Substitutions in a minibinder against a RimI-like enzyme

The target is the ribosomal protein S18 acetylase RimI-like enzyme from Brucellaceae.

Target sequence: MSENKAPLTAAWRLMQPSDLSEVHDMSCIVHPDFPEDPAIFADRLSVFAAGAFVLQGDKQLLGYSFSHPWMRFSAPALNTLLHQVPEGADSFYMHDVALLPQARAFGAARKLVTLLVETAEAHGFDSLSLVAVNGSQPYWEKQGFSVQDVPHLQKKLLSYSEDARFMMRNLAK

Starting sequence of the 66-residue minibinder: MVTLTIKKDDTREEAIRLFKRLRARLRREGRFDLAEALEAKFEAGMFQFLRAKREGRAEDLIITVS

Folding the sequences together gives this model.
């Protein structure tokens, strides 16, 4: 019996509050070195629901992403509540992306980046930003991000890890 | 051959501690390929383990890397 429609019945959709427990479990497993409390996930969904997505598979979630408006050349501290996005936000920050291993093989991350670019443009932003960790810098470079040297972020980047890099992608008109 | 066993009654936190301890040991021993394989198998196994646990049908999770 061959795999069914395996290629898959997975699709990105907006996150709902009922997803949060499963999302938190995924975060703890995929990011075991970057723990965040459950309240952080609820906060991100509450603050900017339009930037919160899950990859819905047949019987389980296969991934999640949180993104929200933020100040250019800035990143929130890990495990910190936002409560609200800043007035005057001028960039779209990709806080977190996690994919189960089986979702990584069929381009789910690339589809997500396309979706986040569209979301950012729909909300009037001309750039995406993120902090790359876990050796992910080469992947984001392939997605059009480049490392930015931002001296005032140095301490915050070190609090993430020694290999953390702040990266941005300009969104062409 | 290296084996990680997560008992059906272990919490997510306990499972992660066991995983990190074994991963650290493998890294100290210079067995980086096994540590990487362990990470991949831990991720895949734990999603099913936690789902089964929420559904009342948890079983021990046994991960072997070689």
């Amino acid at each position: 019996m061959s795999e069914n429609k395996a290629p898959l019945t997975a699709a990105w959709r907006l996150m709902q509050p009922s997803d949060l427990s499963e999302v938190h479990d995924m975060s703890c497993i995929v990011h075991p070195d970057f723990p965040e409390d459950p309240a952080i996930f609820a906060d991100r969904l509450s603050v900017f629901a339009a930037g919160a997505f899950v990859l819905q598979g047949d019987k389980q979630l296969l991934g999640y992403s949180f993104s929200h408006p933020w100040m250019r050349f800035s990143a929130p501290a890990l495990n910190t509540l936002l409560h609200q996005v800043p007035e005057g936000a001028d960039s779209f920050y990709m806080h977190d992306v996690a994919l189960l291993p089986q979702a990584r093989a069929f381009g789910a991350a690339r589809k997500l980046v396309t979706l986040l670019v569209e979301t950012a443009e729909a909300h009037g932003f001309d750039s995406l930003s993120l902090v790359a960790v876990n050796g992910s810098q080469p992947y984001w470079e392939k997605q059009g991000f480049s490392v930015q040297d931002v001296p005032h972020l140095q301490k915050k980047l070190l609090s993430y890890s020694e290999d953390a890099r702040f990266m941005m992608r300009n969104l062409a008109k | 051959m290296v084996t990680l066993t997560i008992k059906k009654d272990d919490t997510r936190e306990e499972a992660i501690r066991l995983f990190k301890r074994l991963r650290a040991r493998l890294r100290r021993e210079g067995r980086f390929d096994l540590a990487e394989a362990l990470e991949a198998k831990f991720e895949a196994g734990m999603f099913q383990f936690l789902r089964a646990k929420r559904e009342g049908r948890a079983e021990d999770l046994i991960i072997t890397v070689s």

All structures and binding effects described here are computed predictions, and none has been measured.

Trial 1 introduces p.Glu43Trp in binder helix 2, where the glutamate lies against target Ile29, Val30 and Pro101 and forms a salt bridge with target Arg104. Binding after this substitution is predicted to be greatly reduced, and the starting design remains the baseline. The variant cannot be placed reliably on the target, possibly because the indole is too bulky for this site.

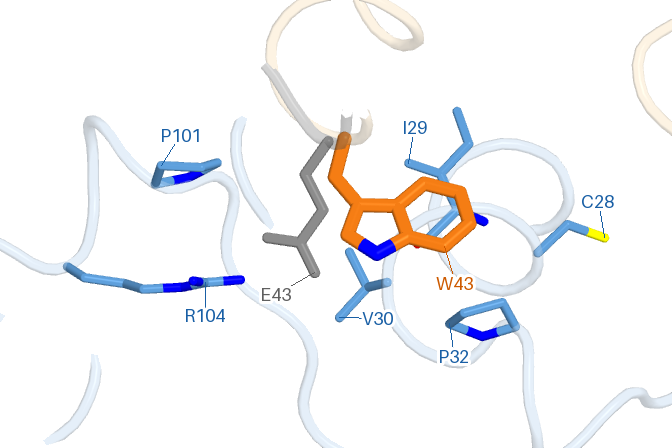
The p.Glu43Trp variant overlaid on the earlier pose, with the old side chain gray, the new one orange and target residues, including Ile29, Val30, Pro101 and Arg104, blue. Dashes in these pictures mark polar contacts in a single prediction; the description keeps to bonds found in a majority of the models.

Trial 2 makes p.Glu55Gln, at a helix 2 position with no stable target contact. Predicted binding improves greatly over the baseline, and the substitution is carried forward. Gln55 also makes no lasting contact, but binder Phe47 now reaches target Glu22 and Leu61, and binder Arg51 meets Glu22. Removing a negative charge may let the helix settle closer to this acidic part of the target.

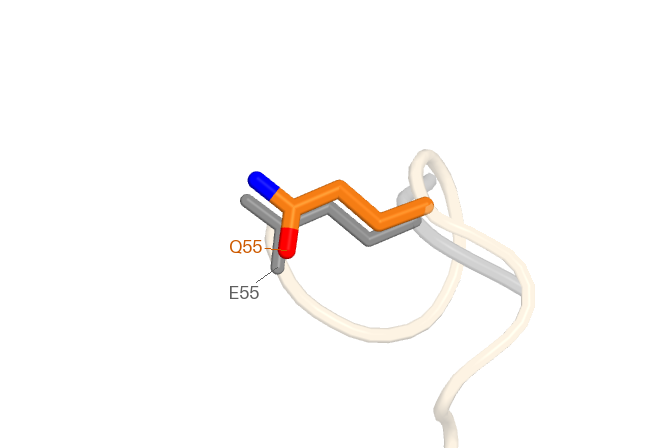
The site of p.Glu55Gln, with no target residue near enough to be drawn.

Trial 3 tests p.Arg23His + p.Met46Trp. Binder Arg23, in helix 1, forms a salt bridge with target Asp33, and binder Met46, in helix 2, rests on target Ile29. Scoring the pair suggests far poorer binding, and no dependable pose emerges. A lost charge pair or crowding at Ile29 could be responsible, but the two effects cannot be separated.

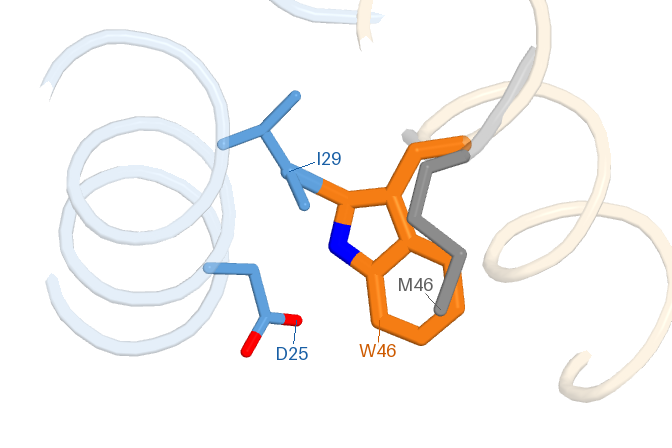
The p.Met46Trp substitution beside target Asp25 and Ile29.

Trial 4 introduces p.Leu50Met in helix 2, where the leucine contacts target Asp25 and Ile29. Binding after the change is predicted to be reduced. Met50 touches only Asp25, and binder Arg12 loses its packing against that residue, although binder Lys20 gains a salt bridge to target Asp33. The longer, more flexible side chain may fit this spot less well than a compact, branched one.

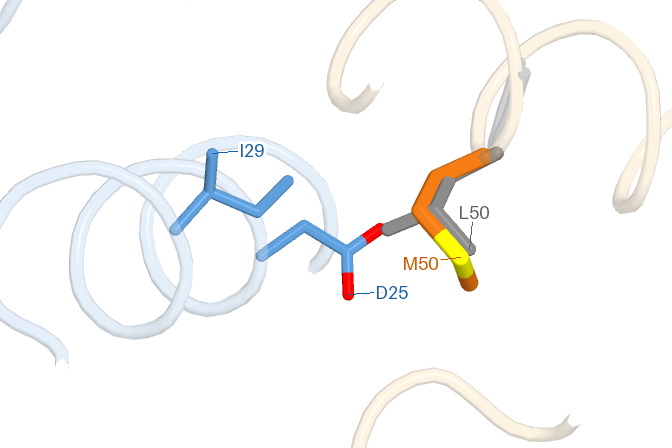
The p.Leu50Met substitution beside target Asp25 and Ile29.

Trial 5 makes p.Arg54Tyr in helix 2. The arginine hydrogen-bonds to target Ser21, including its backbone, and forms salt bridges with target Glu22 and Asp25. Predicted binding deteriorates sharply against the baseline. No reliable complex is obtained, and a rigid, neutral ring of this size is probably a poor match for the acidic patch.

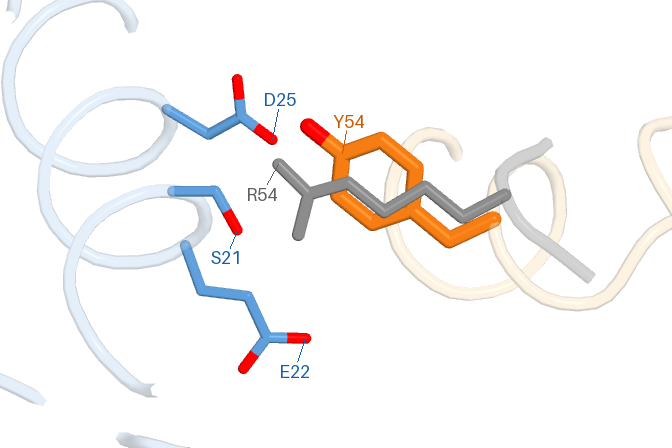
The p.Arg54Tyr variant overlaid on the earlier pose, with target Ser21, Glu22 and Asp25.

Trial 6 tests p.Arg54Met, replacing the same partner of target Ser21, Glu22 and Asp25. Scoring it suggests much poorer binding, again without a trustworthy pose. Methionine keeps much of arginine's length and flexibility but cannot donate side-chain hydrogen bonds, so reach alone appears insufficient here.

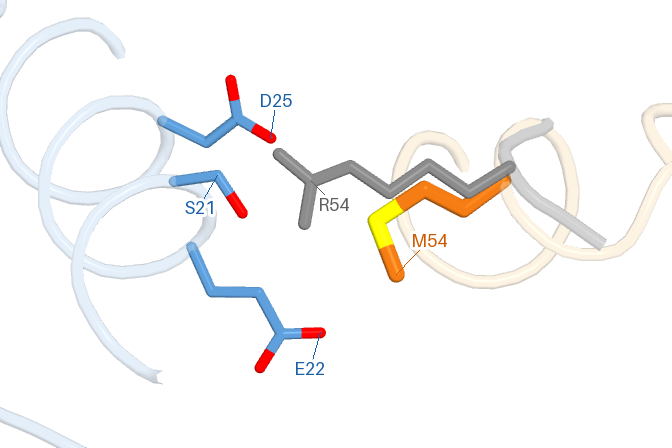
The p.Arg54Met variant overlaid on the earlier pose, with target Ser21, Glu22 and Asp25.

Trial 7 introduces p.Arg12Ala in helix 1. On the target, this arginine hydrogen-bonds to His24, lies against Asp25 and Cys28, and pairs its charge with Asp25. Binding after the substitution is predicted to be greatly reduced. Ala12 holds no stable contact, presumably because a methyl group can neither span the gap nor replace the polar interactions.

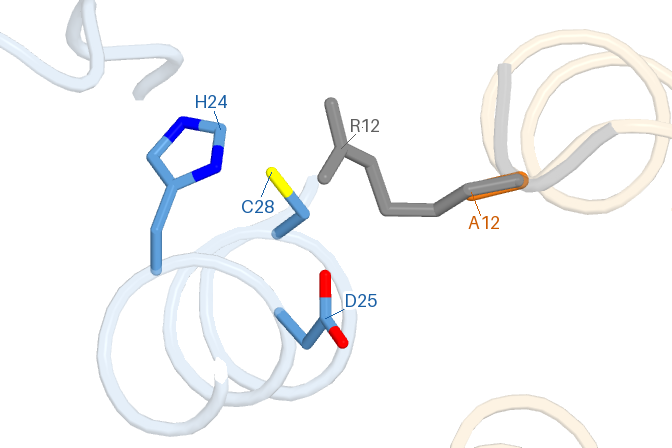
The p.Arg12Ala substitution with target His24, Asp25 and Cys28.

Trial 8 combines p.Ala15Gly + p.Gln48Ala. Binder Ala15, in helix 1, has no persistent target contact, and binder Gln48, in helix 2, only grazes target Gln60. Predicted binding improves over the baseline, and both substitutions are carried forward. Contacts at the two positions are unchanged, while binder Lys20 gains a salt bridge to target Asp33 and binder Ala40 meets target Pro101. A small shift of the helices could explain this, but neither substitution can be credited alone.

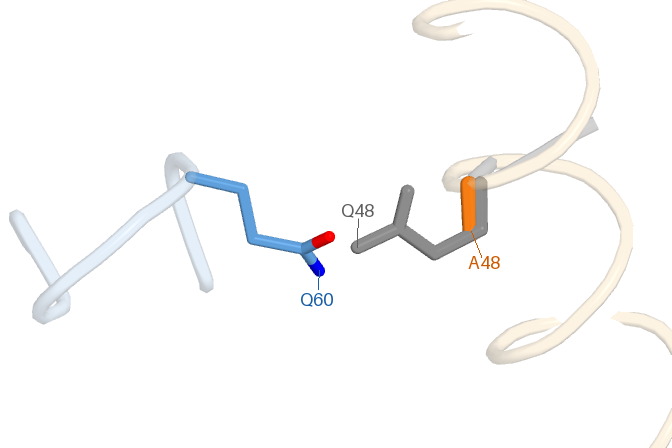
The p.Gln48Ala substitution beside target Gln60.

Trial 9 makes p.Leu50Val, shortening the side chain that lies on target Asp25 and Ile29. Scoring it suggests essentially unchanged binding, so leucine stays. Val50 keeps only Asp25 and binder Phe47 loses target Leu61, but binder Ile16 now reaches Ile29. The smaller residue may let helix 1 cover part of the surface it vacates.

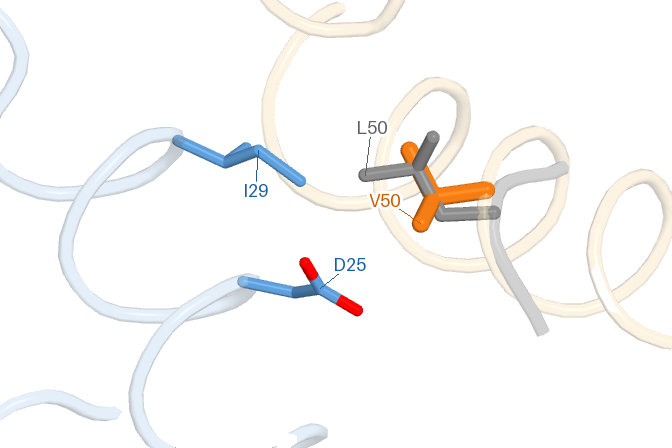
The p.Leu50Val substitution beside target Asp25 and Ile29.

Trial 10 tests p.Glu43Gln, at the glutamate that contacts target Ile29, Val30 and Pro101 and pairs with target Arg104. Binding after this change is predicted to be improved, and the variant becomes the baseline. Gln43 retains the packing without the salt bridge. A neutral amide of similar shape is probably less costly to bury among these nonpolar residues than a carboxylate.

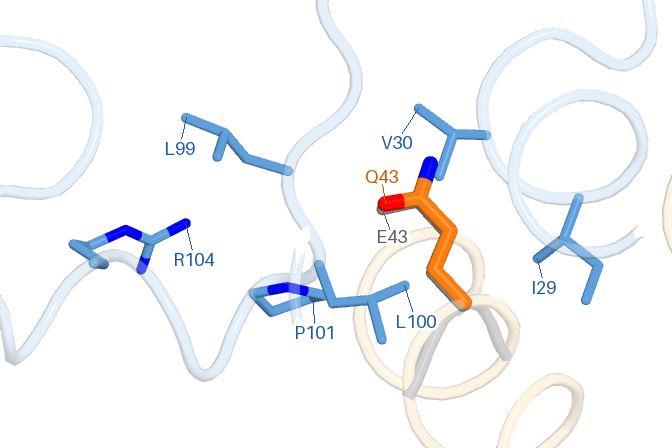
The p.Glu43Gln substitution among target residues including Ile29, Val30, Pro101 and Arg104.

Trial 11 combines p.Lys20Met + p.Leu50Val. Binder Lys20, in helix 1, rests on target Pro32 and pairs with Asp33, while binder Leu50 contacts target Asp25 and Ile29. Predicted binding holds about steady, and the baseline is retained. Met20 keeps Pro32 and Val50 keeps Asp25. Binder Ile16 again reaches Ile29, and binder Arg54 loses target Ser21. The salt bridge at position 20 seems dispensable when packing against the proline persists.

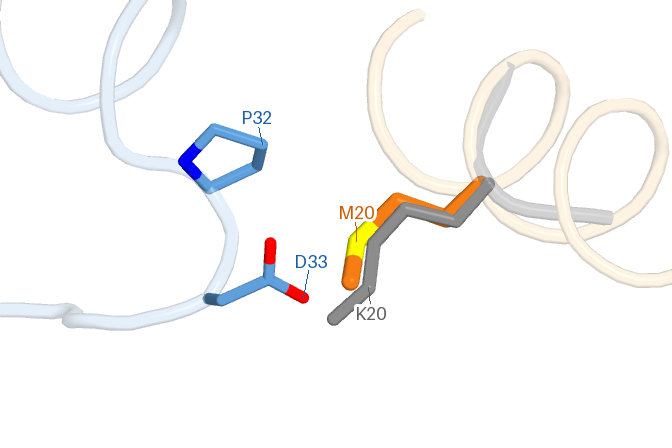
The p.Lys20Met substitution beside target Pro32 and Asp33.

Trial 12 tests p.Lys20Met + p.Arg54His. The lysine engages target Pro32 and Asp33, and the arginine in this baseline hydrogen-bonds to target Ser21 and pairs with Asp25. Scoring the pair suggests little change in binding, and neither is adopted. Met20 stays on Pro32, and His54 hydrogen-bonds to Asp25. That remaining polar link may be why histidine is tolerated here, although tyrosine and methionine were tried at position 54 in an earlier baseline.

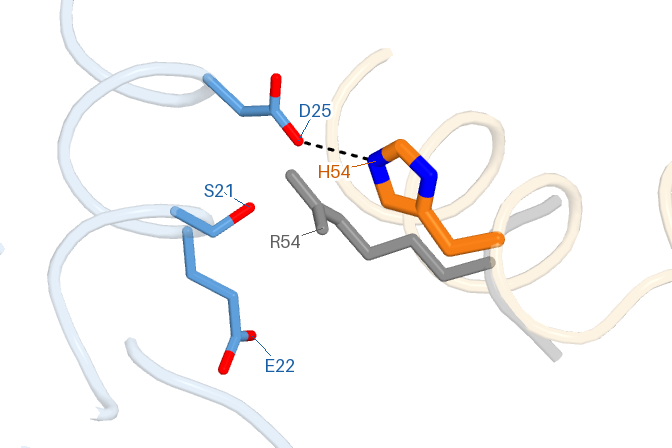
The p.Arg54His substitution with target Ser21, Glu22 and Asp25.

Trial 13 introduces p.Ala44Glu in helix 2, where the alanine just brushes target Pro101 and Gln102. Binding after the substitution is predicted to be about the same, and alanine stays. Glu44 lies more fully against both residues, but it finds no charged partner, which may be why the extra contact brings no benefit.

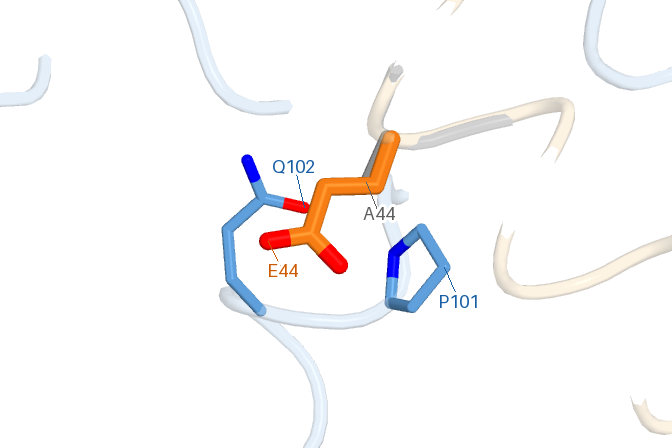
The p.Ala44Glu substitution beside target Pro101 and Gln102.

Trial 14 makes p.Leu50Trp, enlarging the side chain over target Asp25 and Ile29. Predicted binding deteriorates relative to the baseline. Trp50 contacts only Asp25, and its neighbours rearrange. Binder Arg12 shifts its packing from Asp25 to Ile29, binder Phe47 trades target Leu61 for Asp25, and binder Arg54 loses its bond to the backbone of target Ser21. Binder Lys20 gains a bond to the backbone of target Pro32, but the large ring seems to disturb more than it adds.

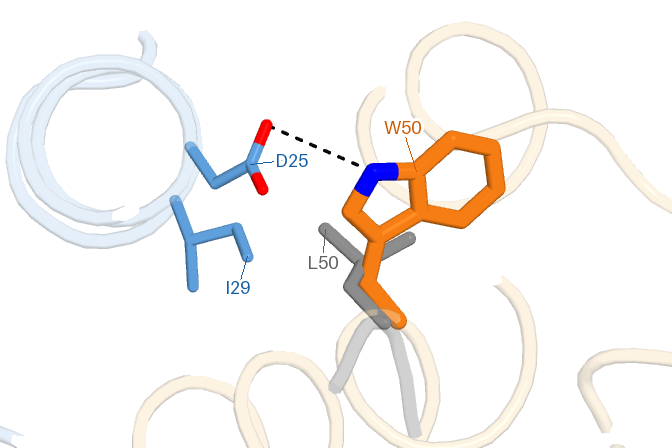
The p.Leu50Trp substitution beside target Asp25 and Ile29.

Trial 15 combines p.Lys20Trp + p.Arg54His, replacing the lysine at target Pro32 and Asp33 and the arginine at target Ser21 and Asp25. Scoring them suggests far poorer binding. Trp20 lies against Pro32 and Asp33, His54 hydrogen-bonds to Asp25, and binder Arg23 loses its salt bridge to Asp33. Only position 20 differs from trial 12, which implicates the tryptophan, perhaps because it obstructs Arg23.

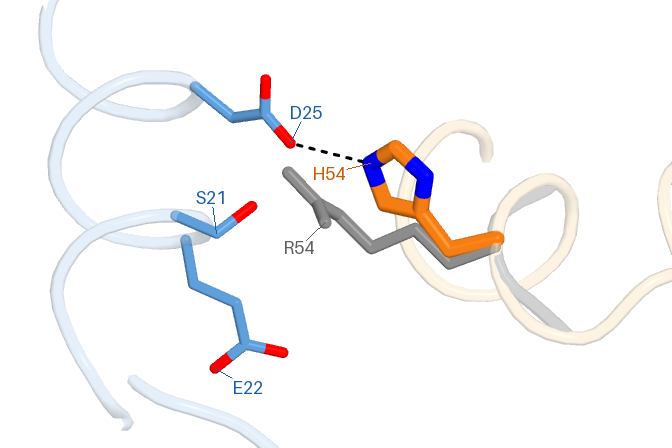
The p.Arg54His substitution of trial 15, with target Ser21, Glu22 and Asp25.

Trial 16 introduces p.Ala40Val in helix 2, where the alanine makes marginal contact with target Pro101. Binding after this substitution is predicted to be essentially unchanged, and the baseline stands. Val40 sits against Pro101, and binder Lys20, Ala44 and Phe47 gain contacts with target Pro32, Gln102 and Asp25, respectively. These additions do not explain the level outcome.

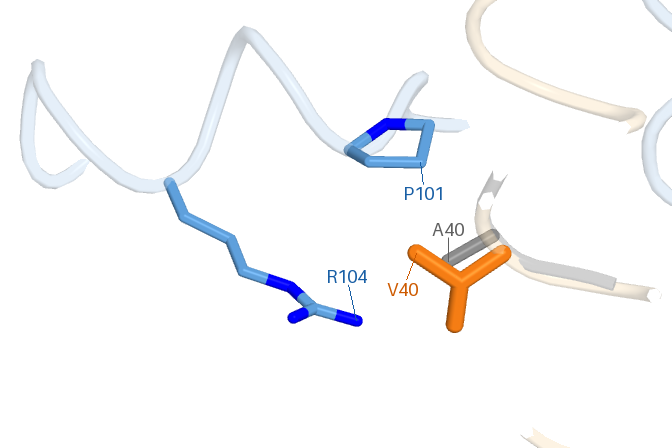
The p.Ala40Val substitution beside target Pro101 and Arg104.

Trial 17 tests p.Phe47Ala + p.Arg54Asn, both in helix 2. The phenylalanine nestles among target Glu22, Met26, Ile29, Gln60, Leu61 and Leu100, and the arginine engages target Ser21 and Asp25. Predicted binding falls below the baseline. Ala47 reaches only Leu100 and Asn54 has no stable contact, although binder Lys20 bonds to the backbone of target Pro32 and binder Arg51 settles against target Lys59. Lost aromatic packing and lost polar bonds may both contribute, in unknown shares.

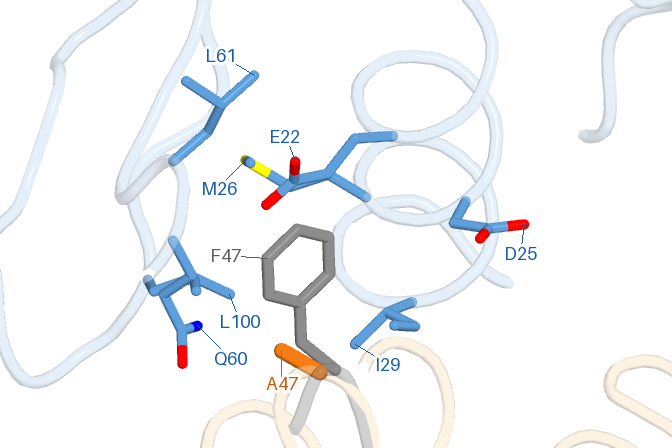
The p.Phe47Ala substitution among target residues including Met26, Ile29, Leu61 and Leu100.

Trial 18 makes p.Lys20Trp alone, at the lysine that contacts target Pro32 and Asp33. Scoring it suggests poorer binding. Trp20 leaves Pro32 and only skims Asp33, and binder Arg23 again loses its salt bridge, so the likely cost is that Asp33 is left without a positive partner. The larger decline in trial 15 suggests that His54 adds a penalty when Trp20 is present.

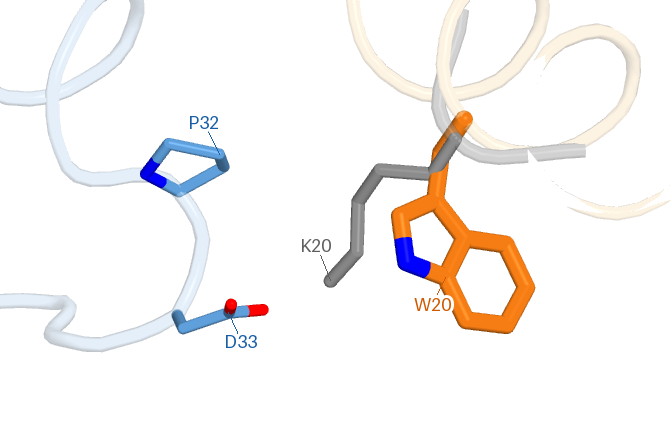
The p.Lys20Trp substitution beside target Pro32 and Asp33.

Trial 19 introduces p.Ala44Thr, at the alanine that lightly touches target Pro101 and Gln102. Binding after the change is predicted to be about the same, and it is not adopted. Thr44 hydrogen-bonds to Gln102, an interaction that may do little more than replace bonds to water.

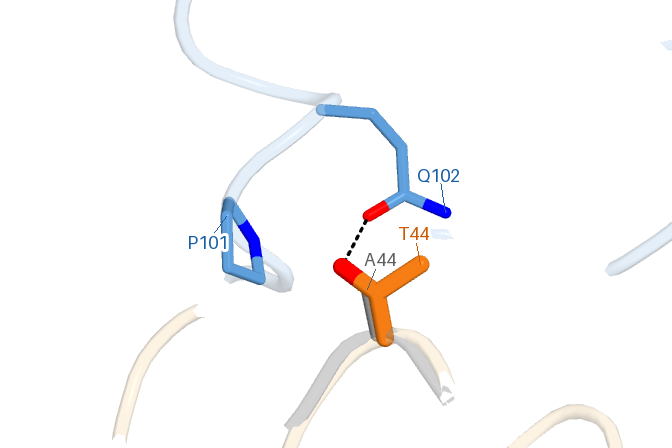
The p.Ala44Thr substitution beside target Pro101 and Gln102.

The best design overall is that of trial 10, carrying p.Ala15Gly + p.Glu43Gln + p.Gln48Ala + p.Glu55Gln. It is predicted to bind far better than the starting design, and its interface is modelled with confidence.

Final sequence: MVTLTIKKDDTREEGIRLFKRLRARLRREGRFDLAEALEAKFQAGMFAFLRAKRQGRAEDLIITVS

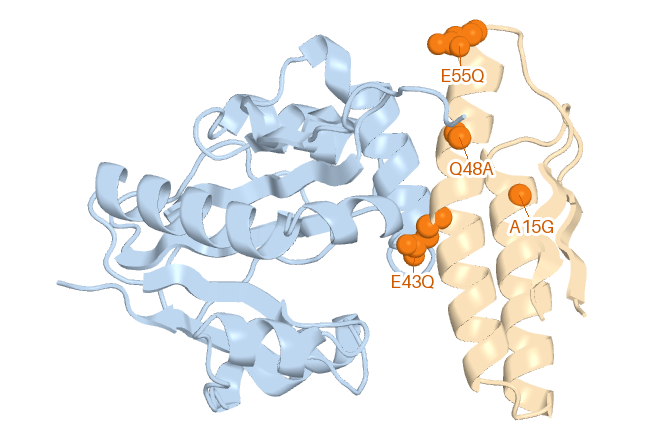
The final complex, with the target pale blue, the binder pale orange and side chains that differ from the start as orange spheres.

The predictions favor a binder that covers the nonpolar surface around target Ile29 and offers positive charge to the acidic residues on either side. At the centre, binder Phe47 supplies an aromatic ring to target Met26, Ile29, Leu61 and Leu100, supported by binder Phe42, Met46 and Leu50 on Ile29 and binder Ile16 on target Cys28. Binder position 50 suits a compact, branched residue, either leucine or valine, and position 43 does better with glutamine than with glutamate.

Around this centre, the models favor arginine at binder positions 12 and 54, both paired with target Asp25, while binder Arg51 pairs with target Glu22 and binder Arg23 with target Asp33. Position 20 suits a slender side chain against target Pro32, either lysine or, in the combinations tried, methionine. Histidine at 54 is tolerated only alongside Met20 among the variants tested. Neutral glutamine is strongly preferred to glutamate at 55, despite making no stable contact.

The predictions disfavor tryptophan at binder positions 20, 43 and 50, methionine at 50, tyrosine or methionine at 54, and alanine at 12. Adding contacts through the larger side chains tried at 40 and 44 brings no predicted gain.